The target was the BON domain-containing protein from Mycobacteriaceae.

Target sequence: MSTAQQAYDVLDRLDASGDRCTVAYQLADGTTRSIEGTMSTTEARVAVAVAADLGATRITIGRFDS

Starting antibody Fv, numbered sequentially along each chain: VH: EVKLVESGPELKKPGETVKISCKASGFTLTYSLMNWVKQAPGKGLKWMGWIDTNTGEITYADDFKGRFAFSLETSASTAYLQINNLKNEDTATYFCARRDLRYSPEVYWGQGTTLTVSS VL: DIVMTQAPATLSVTPGDRVSLSCRASQSLLFPPYWYQQKSHESPRLLLKYGSTLMSGIPSRFSGSGSGSDFTLTINSVEPEDVGMYYCQNIGFGSFTFGGGTKLEIK

Predicted structure:
Amino acid sequence: MSTAQQAYDVLDRLDASGDRCTVAYQLADGTTRSIEGTMSTTEARVAVAVAADLGATRITIGRFDS
Amino acid sequence: EVKLVESGPELKKPGETVKISCKASGFTLTYSLMNWVKQAPGKGLKWMGWIDTNTGEITYADDFKGRFAFSLETSASTAYLQINNLKNEDTATYFCARRDLRYSPEVYWGQGTTLTVSS
Amino acid sequence: DIVMTQAPATLSVTPGDRVSLSCRASQSLLFPPYWYQQKSHESPRLLLKYGSTLMSGIPSRFSGSGSGSDFTLTINSVEPEDVGMYYCQNIGFGSFTFGGGTKLEIK
């Protein structure tokens, strides 16, 4: 299971709760990005899709209860 | 072969309502954002917003909060743009554009629907 | 919404010229923008993703650069077929606004 698929599975579970989330990812060269702020699961999917397309080796979804 | 087919041209009068459809062919309409884009004659592309084909979450661009409504009919693989209380300035070509959120982050564009609003 | 500002509004050039189209965002972008070409009466065509990644089938004379809030599309040697409108688009945080566009025309 790819790192992007694991992230999508987390986001699918979060859809039902309506919780906001955070996204961080690591690229193959070791560069890390932590996206500032919280976002909806839809916004997170945009970020995950782009990170995966850029070759991210790790993607982490954090939950932020409202 | 993945494509988006929009409904045909519309001729309307001010005050009327129009509903433009965008039907996905060759794939299931899931795991994507369906975007709507306005282009008035001789003008640039204006992003109107999107609808999440899975959750139904909607975002409208600032200039399109009001008379504009996005919806889905997932059983028919179709997205809709409804414009209420039509104005002459709504005369434009309206594109749907699908952005995949999961497997292949490609963007597919519909052919555009021309709307003319005149007295 | 993020505002994307393109300059110049119109470029009139001779075939073979090297040209650069500017795209500036109102704030630093999460991801570099997409670049589109649109010819008359057609749907837009994606040229570059993430500011610099050339899409399959797009001629190598197109390239992109920039970071943060300043981005450039470069056409190394303009061909007559390049006539059309060029748009940059924000692709992050669910606000996918376009720039106002640059019209490329041949003298």

All structures and binding outcomes described here were predicted by computation, and none was measured in an assay.

The first mutant changed Y to F at light-chain position 50, in CDR-L2. In the baseline (the best design so far), this tyrosine lay against target V50, D53 and L54 and hydrogen-bonded to D53. The substitution was computed to be unfavorable. Phenylalanine still met V50 and D53 but lost L54 and the hydrogen bond, suggesting that the hydroxyl helped anchor the ring.

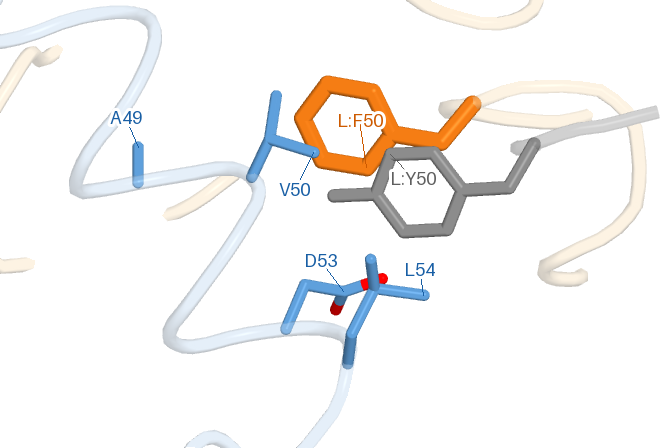
Light-chain Y to F at position 50 near target V50, D53 and L54, with the old side chain gray, the new orange and the target blue. The close-ups each come from a single predicted structure, whose polar contacts are dashed; the description keeps to bonds found in a majority of the models.

Two light-chain substitutions were paired next: L to M at position 30, which touched target I35, and Y to K at position 50. Together they were computed to be unfavorable. Methionine kept I35 and added R33, while lysine bonded to the D53 backbone and left target V50. Reduced hydrophobic cover of the helix may have contributed.

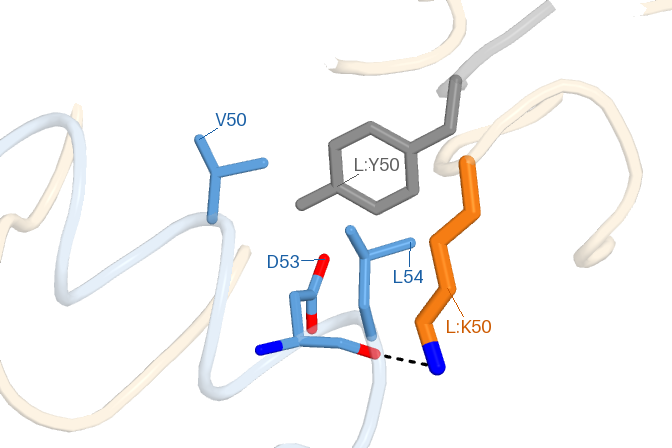
Light-chain Y to K at position 50, with target V50, D53 and L54.

In CDR-L3, I to M at light-chain position 91 replaced a residue resting on target V50. This was computed to be unfavorable. Methionine only grazed target V46, so the compact, branched isoleucine probably fitted better.

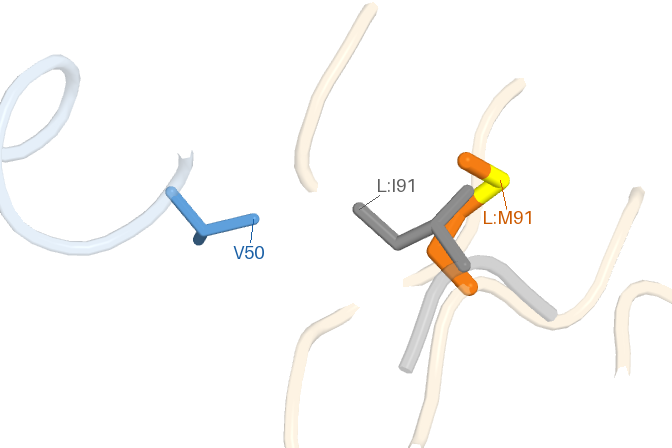
Light-chain I to M at position 91, with target V50.

Another mutant combined L to T at heavy-chain position 101 with Y to L at light-chain position 50. The original CDR-H3 leucine packed against target R45 and V46, and its backbone bonded to Y8. The pair was computed to be unfavorable. Threonine retained only the backbone bond, and the new light-chain leucine preserved tyrosine's packing without its bond to target D53. Either loss could have been responsible.

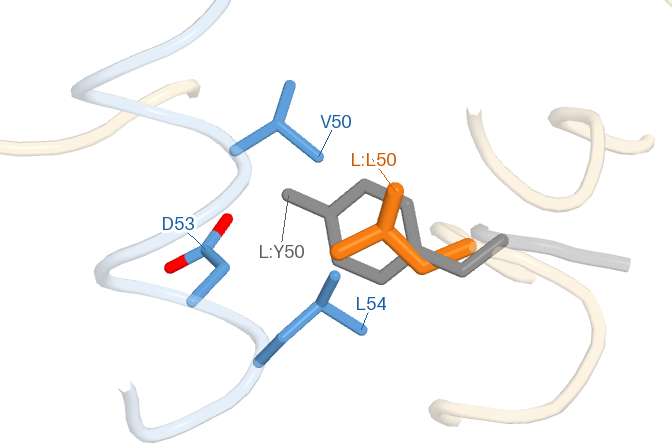
Light-chain Y to L at position 50, with target V50, D53 and L54.

P to K at heavy-chain position 105 accompanied G to S at light-chain position 94. The proline touched target D53, while the glycine made no stable contact. The mutant was computed to be favorable and became the baseline. Lysine lay along target A49 and D53, serine reached E43, and heavy-chain R102 gained a salt bridge to target D9. Both substitutions widened the contact area, and either might explain the gain.

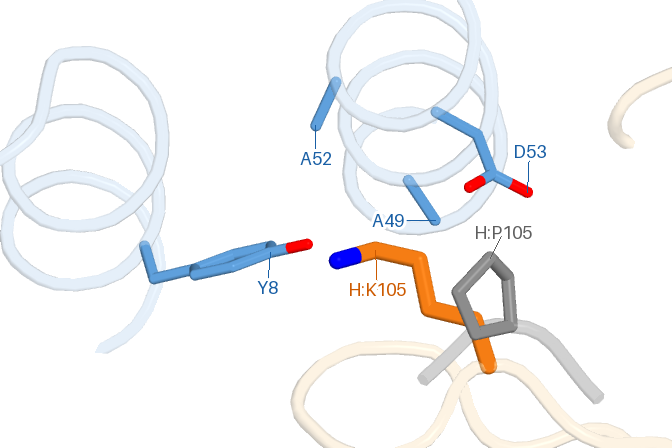
Heavy-chain P to K at position 105, with target Y8, A49, A52 and D53.

The serine beside target E43 was then varied, with S to N at light-chain position 94. The effect was computed to be neutral, and serine was retained. Asparagine made only marginal contact with E43, implying that close packing there mattered little.

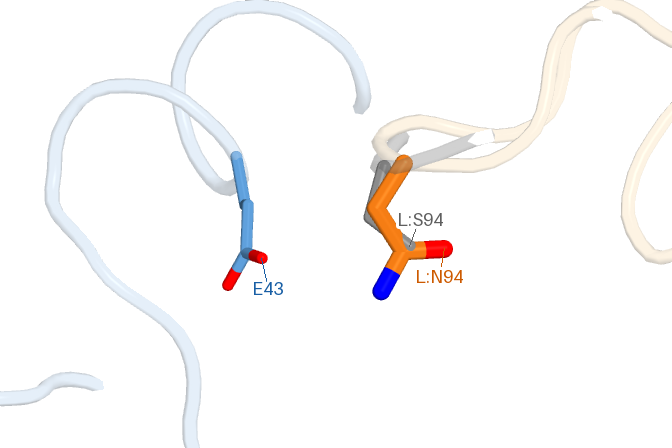
Light-chain S to N at position 94, with target E43.

Two heavy-chain side chains were shortened: T to S at position 55, which hydrogen-bonded to target T42, and L to A at position 101, over R45 and V46. The result was computed to be strongly unfavorable. Both replacements merely brushed the target, and heavy-chain K105 lost its packing on target A49 and D53. Removing the leucine may have unseated CDR-H3, although the lost T42 bond could also have counted.

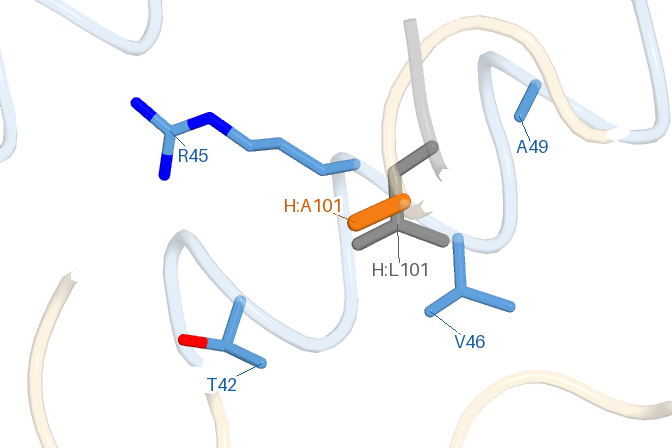
Heavy-chain L to A at position 101, with target T42, R45, V46 and A49.

R to K at heavy-chain position 99 was combined with F to L at position 31 and G to A at position 92 of the light chain. The phenylalanine covered target A47 and V50, the arginine grazed V46 and V50, and the glycine grazed V46. The combination was computed to be unfavorable. Leucine traded A47 for L54, lysine made no stable contact, and alanine just reached V50. Light-chain K49 also lost its salt bridge to target D53, hinting at a broader shift in the interface.

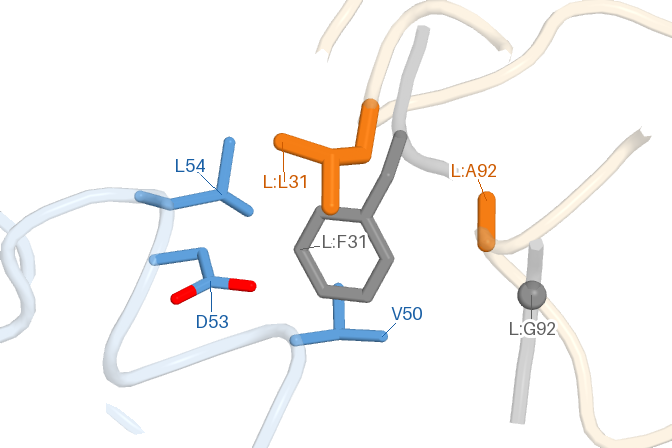
Light-chain F to L at position 31 and G to A at position 92, with target V50, D53 and L54 and the old binder overlaid on the new pose.

L to I at heavy-chain position 101 altered the side chain lying on target R45 and V46. Computed to be favorable, it was carried into the baseline. Isoleucine kept the same contacts, while heavy-chain L33 gained target V46 and light-chain F93 regained target I35. The contacts did not clearly explain the gain, but given the threonine and alanine mutants, branching may have stiffened the loop usefully when enough hydrophobic bulk remained.

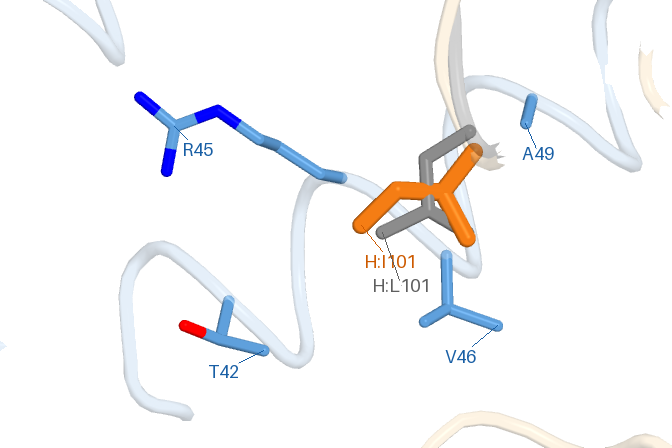
Heavy-chain L to I at position 101, with target T42, R45, V46 and A49.

The next mutant carried L to P at heavy-chain position 33, with G to A at position 92 and F to P at position 93 of the light chain. The leucine packed on target V46, the glycine skimmed it, and the phenylalanine spanned I35, M39, E43 and V46. These changes were computed to be strongly unfavorable. Light-chain P93 kept only E43, the other replacements made glancing contacts, and heavy-chain I101 lost target V46. The prolines may have distorted their loops and uncovered this hydrophobic patch.

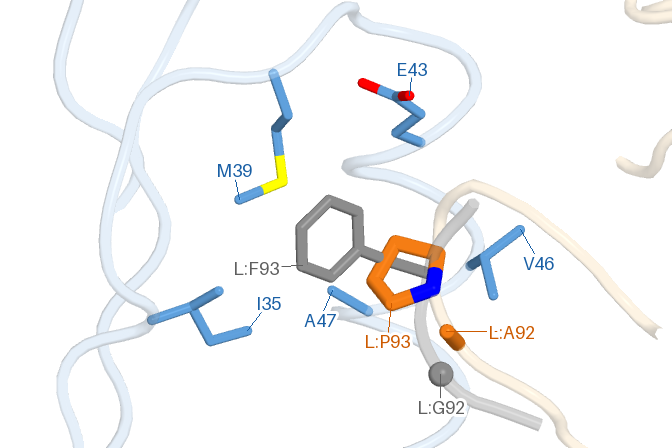
Light-chain F to P at position 93 and G to A at position 92, with target I35, M39, E43, V46 and A47.

R to Y at position 102 and K to M at position 105 of the heavy chain were joined by F to V at light-chain position 93, over the same patch. The arginine packed on target Y8 and formed a salt bridge with D12, but sat near the like-charged R45. The lysine now formed a salt bridge with D53 and touched A49. This mutant was computed to be favorable, and all three substitutions entered the baseline. Tyrosine kept Y8 and bonded to Q5, methionine covered V46, A49 and V50, and valine met E43 and A47. Heavy-chain Y31 and Y103 gained bonds to target D12 and S2, respectively. Relief of charge repulsion and added hydrophobic packing plausibly outweighed the lost salt bridges, though no substitution could be credited alone.

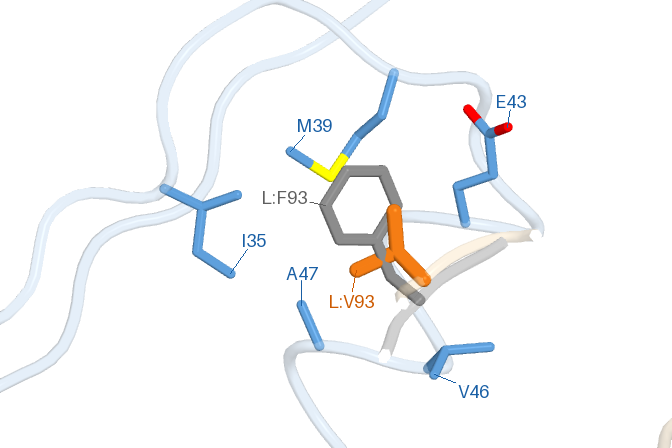
Light-chain F to V at position 93, with target I35, M39, E43, V46 and A47.

Y to I at heavy-chain position 102, facing target Q5 and Y8, was paired with V to K at light-chain position 93, facing E43 and A47. The outcome was computed to be unfavorable. Isoleucine kept Y8 but not the Q5 bond, and lysine kept E43 but exchanged A47 for a bond to the E36 backbone. Heavy-chain Y103 also lost bonds, suggesting a looser hold on the target's N-terminus.

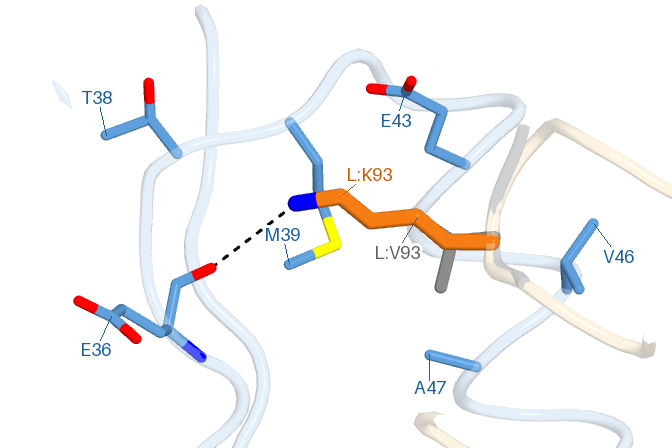
Light-chain V to K at position 93, with target E36, M39, E43 and A47.

D to N at heavy-chain position 52 came with F to R at light-chain position 96. The aspartate bonded to and packed on target T42, and the phenylalanine rested on V46. Their replacement was computed to be strongly unfavorable. Asparagine preserved its own contacts, but heavy-chain W50 and T55 lost target T42, and arginine hardly reached V46. A charge beside that valine was probably a poor match, though its effect was not isolated.

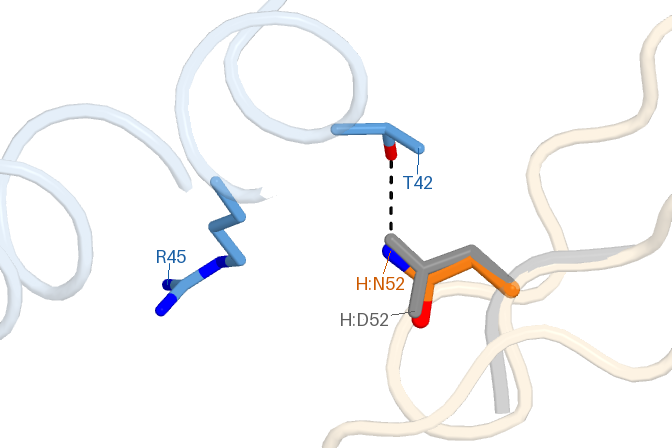
Heavy-chain D to N at position 52, with target T42 and R45.

A further light-chain mutant changed V to N at position 93 and F to W at position 96, removing residues that met target E43 and A47, and V46, respectively. It was computed to be strongly unfavorable. Asparagine made only faint contacts, tryptophan made no stable one, and heavy-chain bonds to target S2, Q5 and D12 disappeared. The larger ring or the polar amide may have displaced the binder.

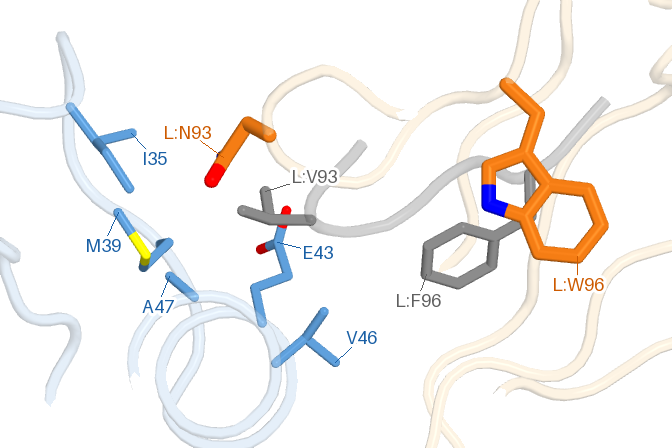
Light-chain V to N at position 93 and F to W at position 96, with target I35, M39, E43, V46 and A47.

Y to A at heavy-chain position 103 was combined with Y to V at position 50 and V to F at position 93 of the light chain. The heavy-chain tyrosine bonded to target S2, Q5 and Y8 and packed along A4, Q5 and Y8; the light-chain residues met V50, D53 and L54, and E43 and A47, respectively. The set was computed to be unfavorable. Alanine retained only a backbone bond to Y8, valine lost target V50 and the D53 bond, and phenylalanine swapped A47 for I35 and M39. Losing the tyrosines seemed the likeliest cause.

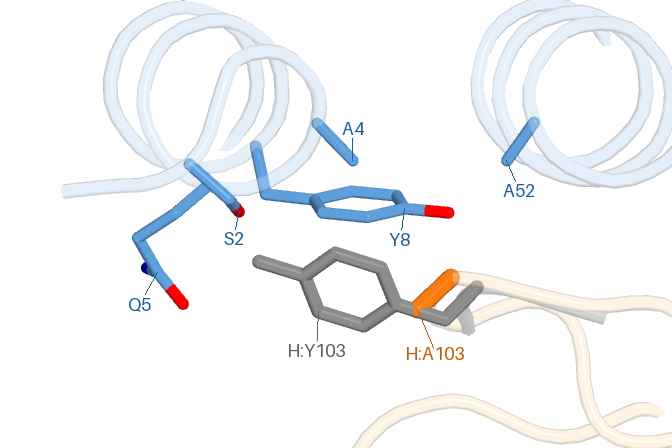
Heavy-chain Y to A at position 103, with target S2, A4, Q5 and Y8.

In the heavy chain, E to D at position 57 shortened a residue bonded to target S40 and T42, while M to G at position 105 removed one covering V46, A49 and V50. This pair was computed to be strongly unfavorable. Aspartate reached only T42, and glycine offered just a backbone bond to D53. Lost packing and a more flexible CDR-H3 probably contributed, alongside the shorter reach.

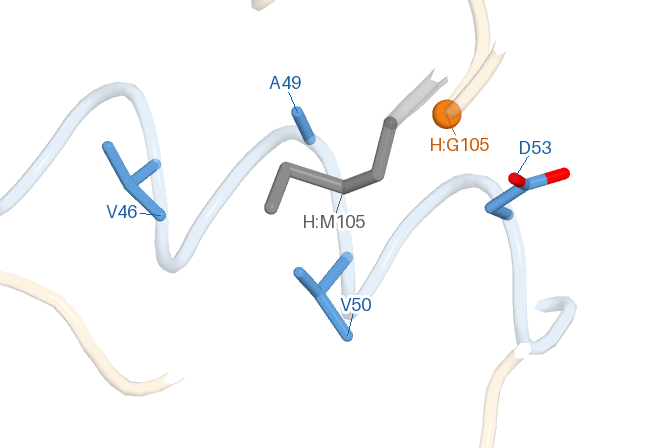
Heavy-chain M to G at position 105, with target V46, A49, V50 and D53.

V to L at light-chain position 93 enlarged the side chain against target E43 and A47. It was computed to be neutral, so valine stayed. Leucine added M39, but bonds from heavy-chain T55 to target T42 and heavy-chain E57 to target S40 were lost, perhaps offsetting the gain.

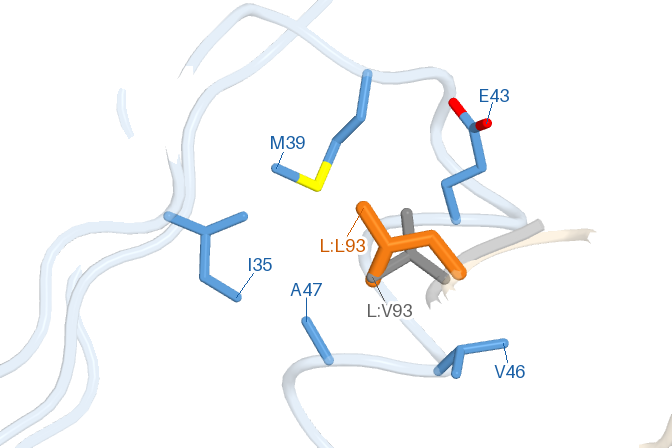
Light-chain V to L at position 93, with target M39, E43 and A47.

The best design thus carried heavy-chain I101, Y102 and M105 with light-chain V93 and S94. It was computed to be far more favorable than the start, with a confidently predicted interface.

Final sequence: VH: EVKLVESGPELKKPGETVKISCKASGFTLTYSLMNWVKQAPGKGLKWMGWIDTNTGEITYADDFKGRFAFSLETSASTAYLQINNLKNEDTATYFCARRDIYYSMEVYWGQGTTLTVSS VL: DIVMTQAPATLSVTPGDRVSLSCRASQSLLFPPYWYQQKSHESPRLLLKYGSTLMSGIPSRFSGSGSGSDFTLTINSVEPEDVGMYYCQNIGVSSFTFGGGTKLEIK

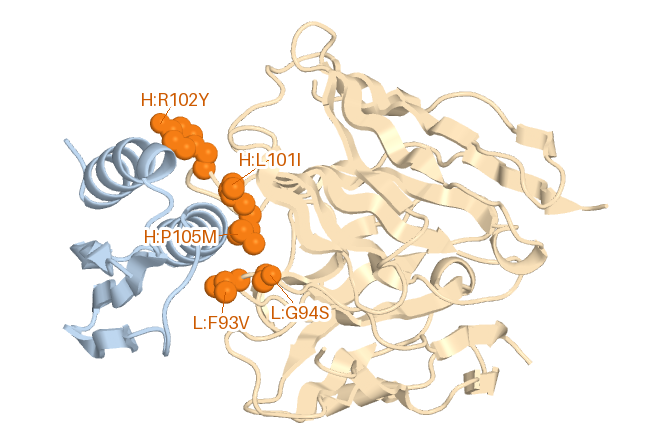
The final complex, with the target pale blue, the binder pale orange and side chains differing from the start as orange spheres.

Overall, the predictions favored hydrophobic cover of the target helix around V46, A49 and V50, supplied by heavy-chain I101 and M105 and light-chain F31, I91 and F96, with valine or leucine at light-chain position 93. They favored tyrosines, which can both pack and hydrogen-bond, at heavy-chain positions 102 and 103 against target S2, Q5 and Y8, and at light-chain position 50 beside target D53. Heavy-chain D52, T55 and E57 provided polar partners for target S40 and T42, and light-chain K49 paired with target D53. Changes to avoid, mostly inferred from combined substitutions, included shrinking heavy-chain positions 101, 103 or 105, removing the hydroxyl at light-chain position 50, and placing proline, charge or an oversized ring beside target V46.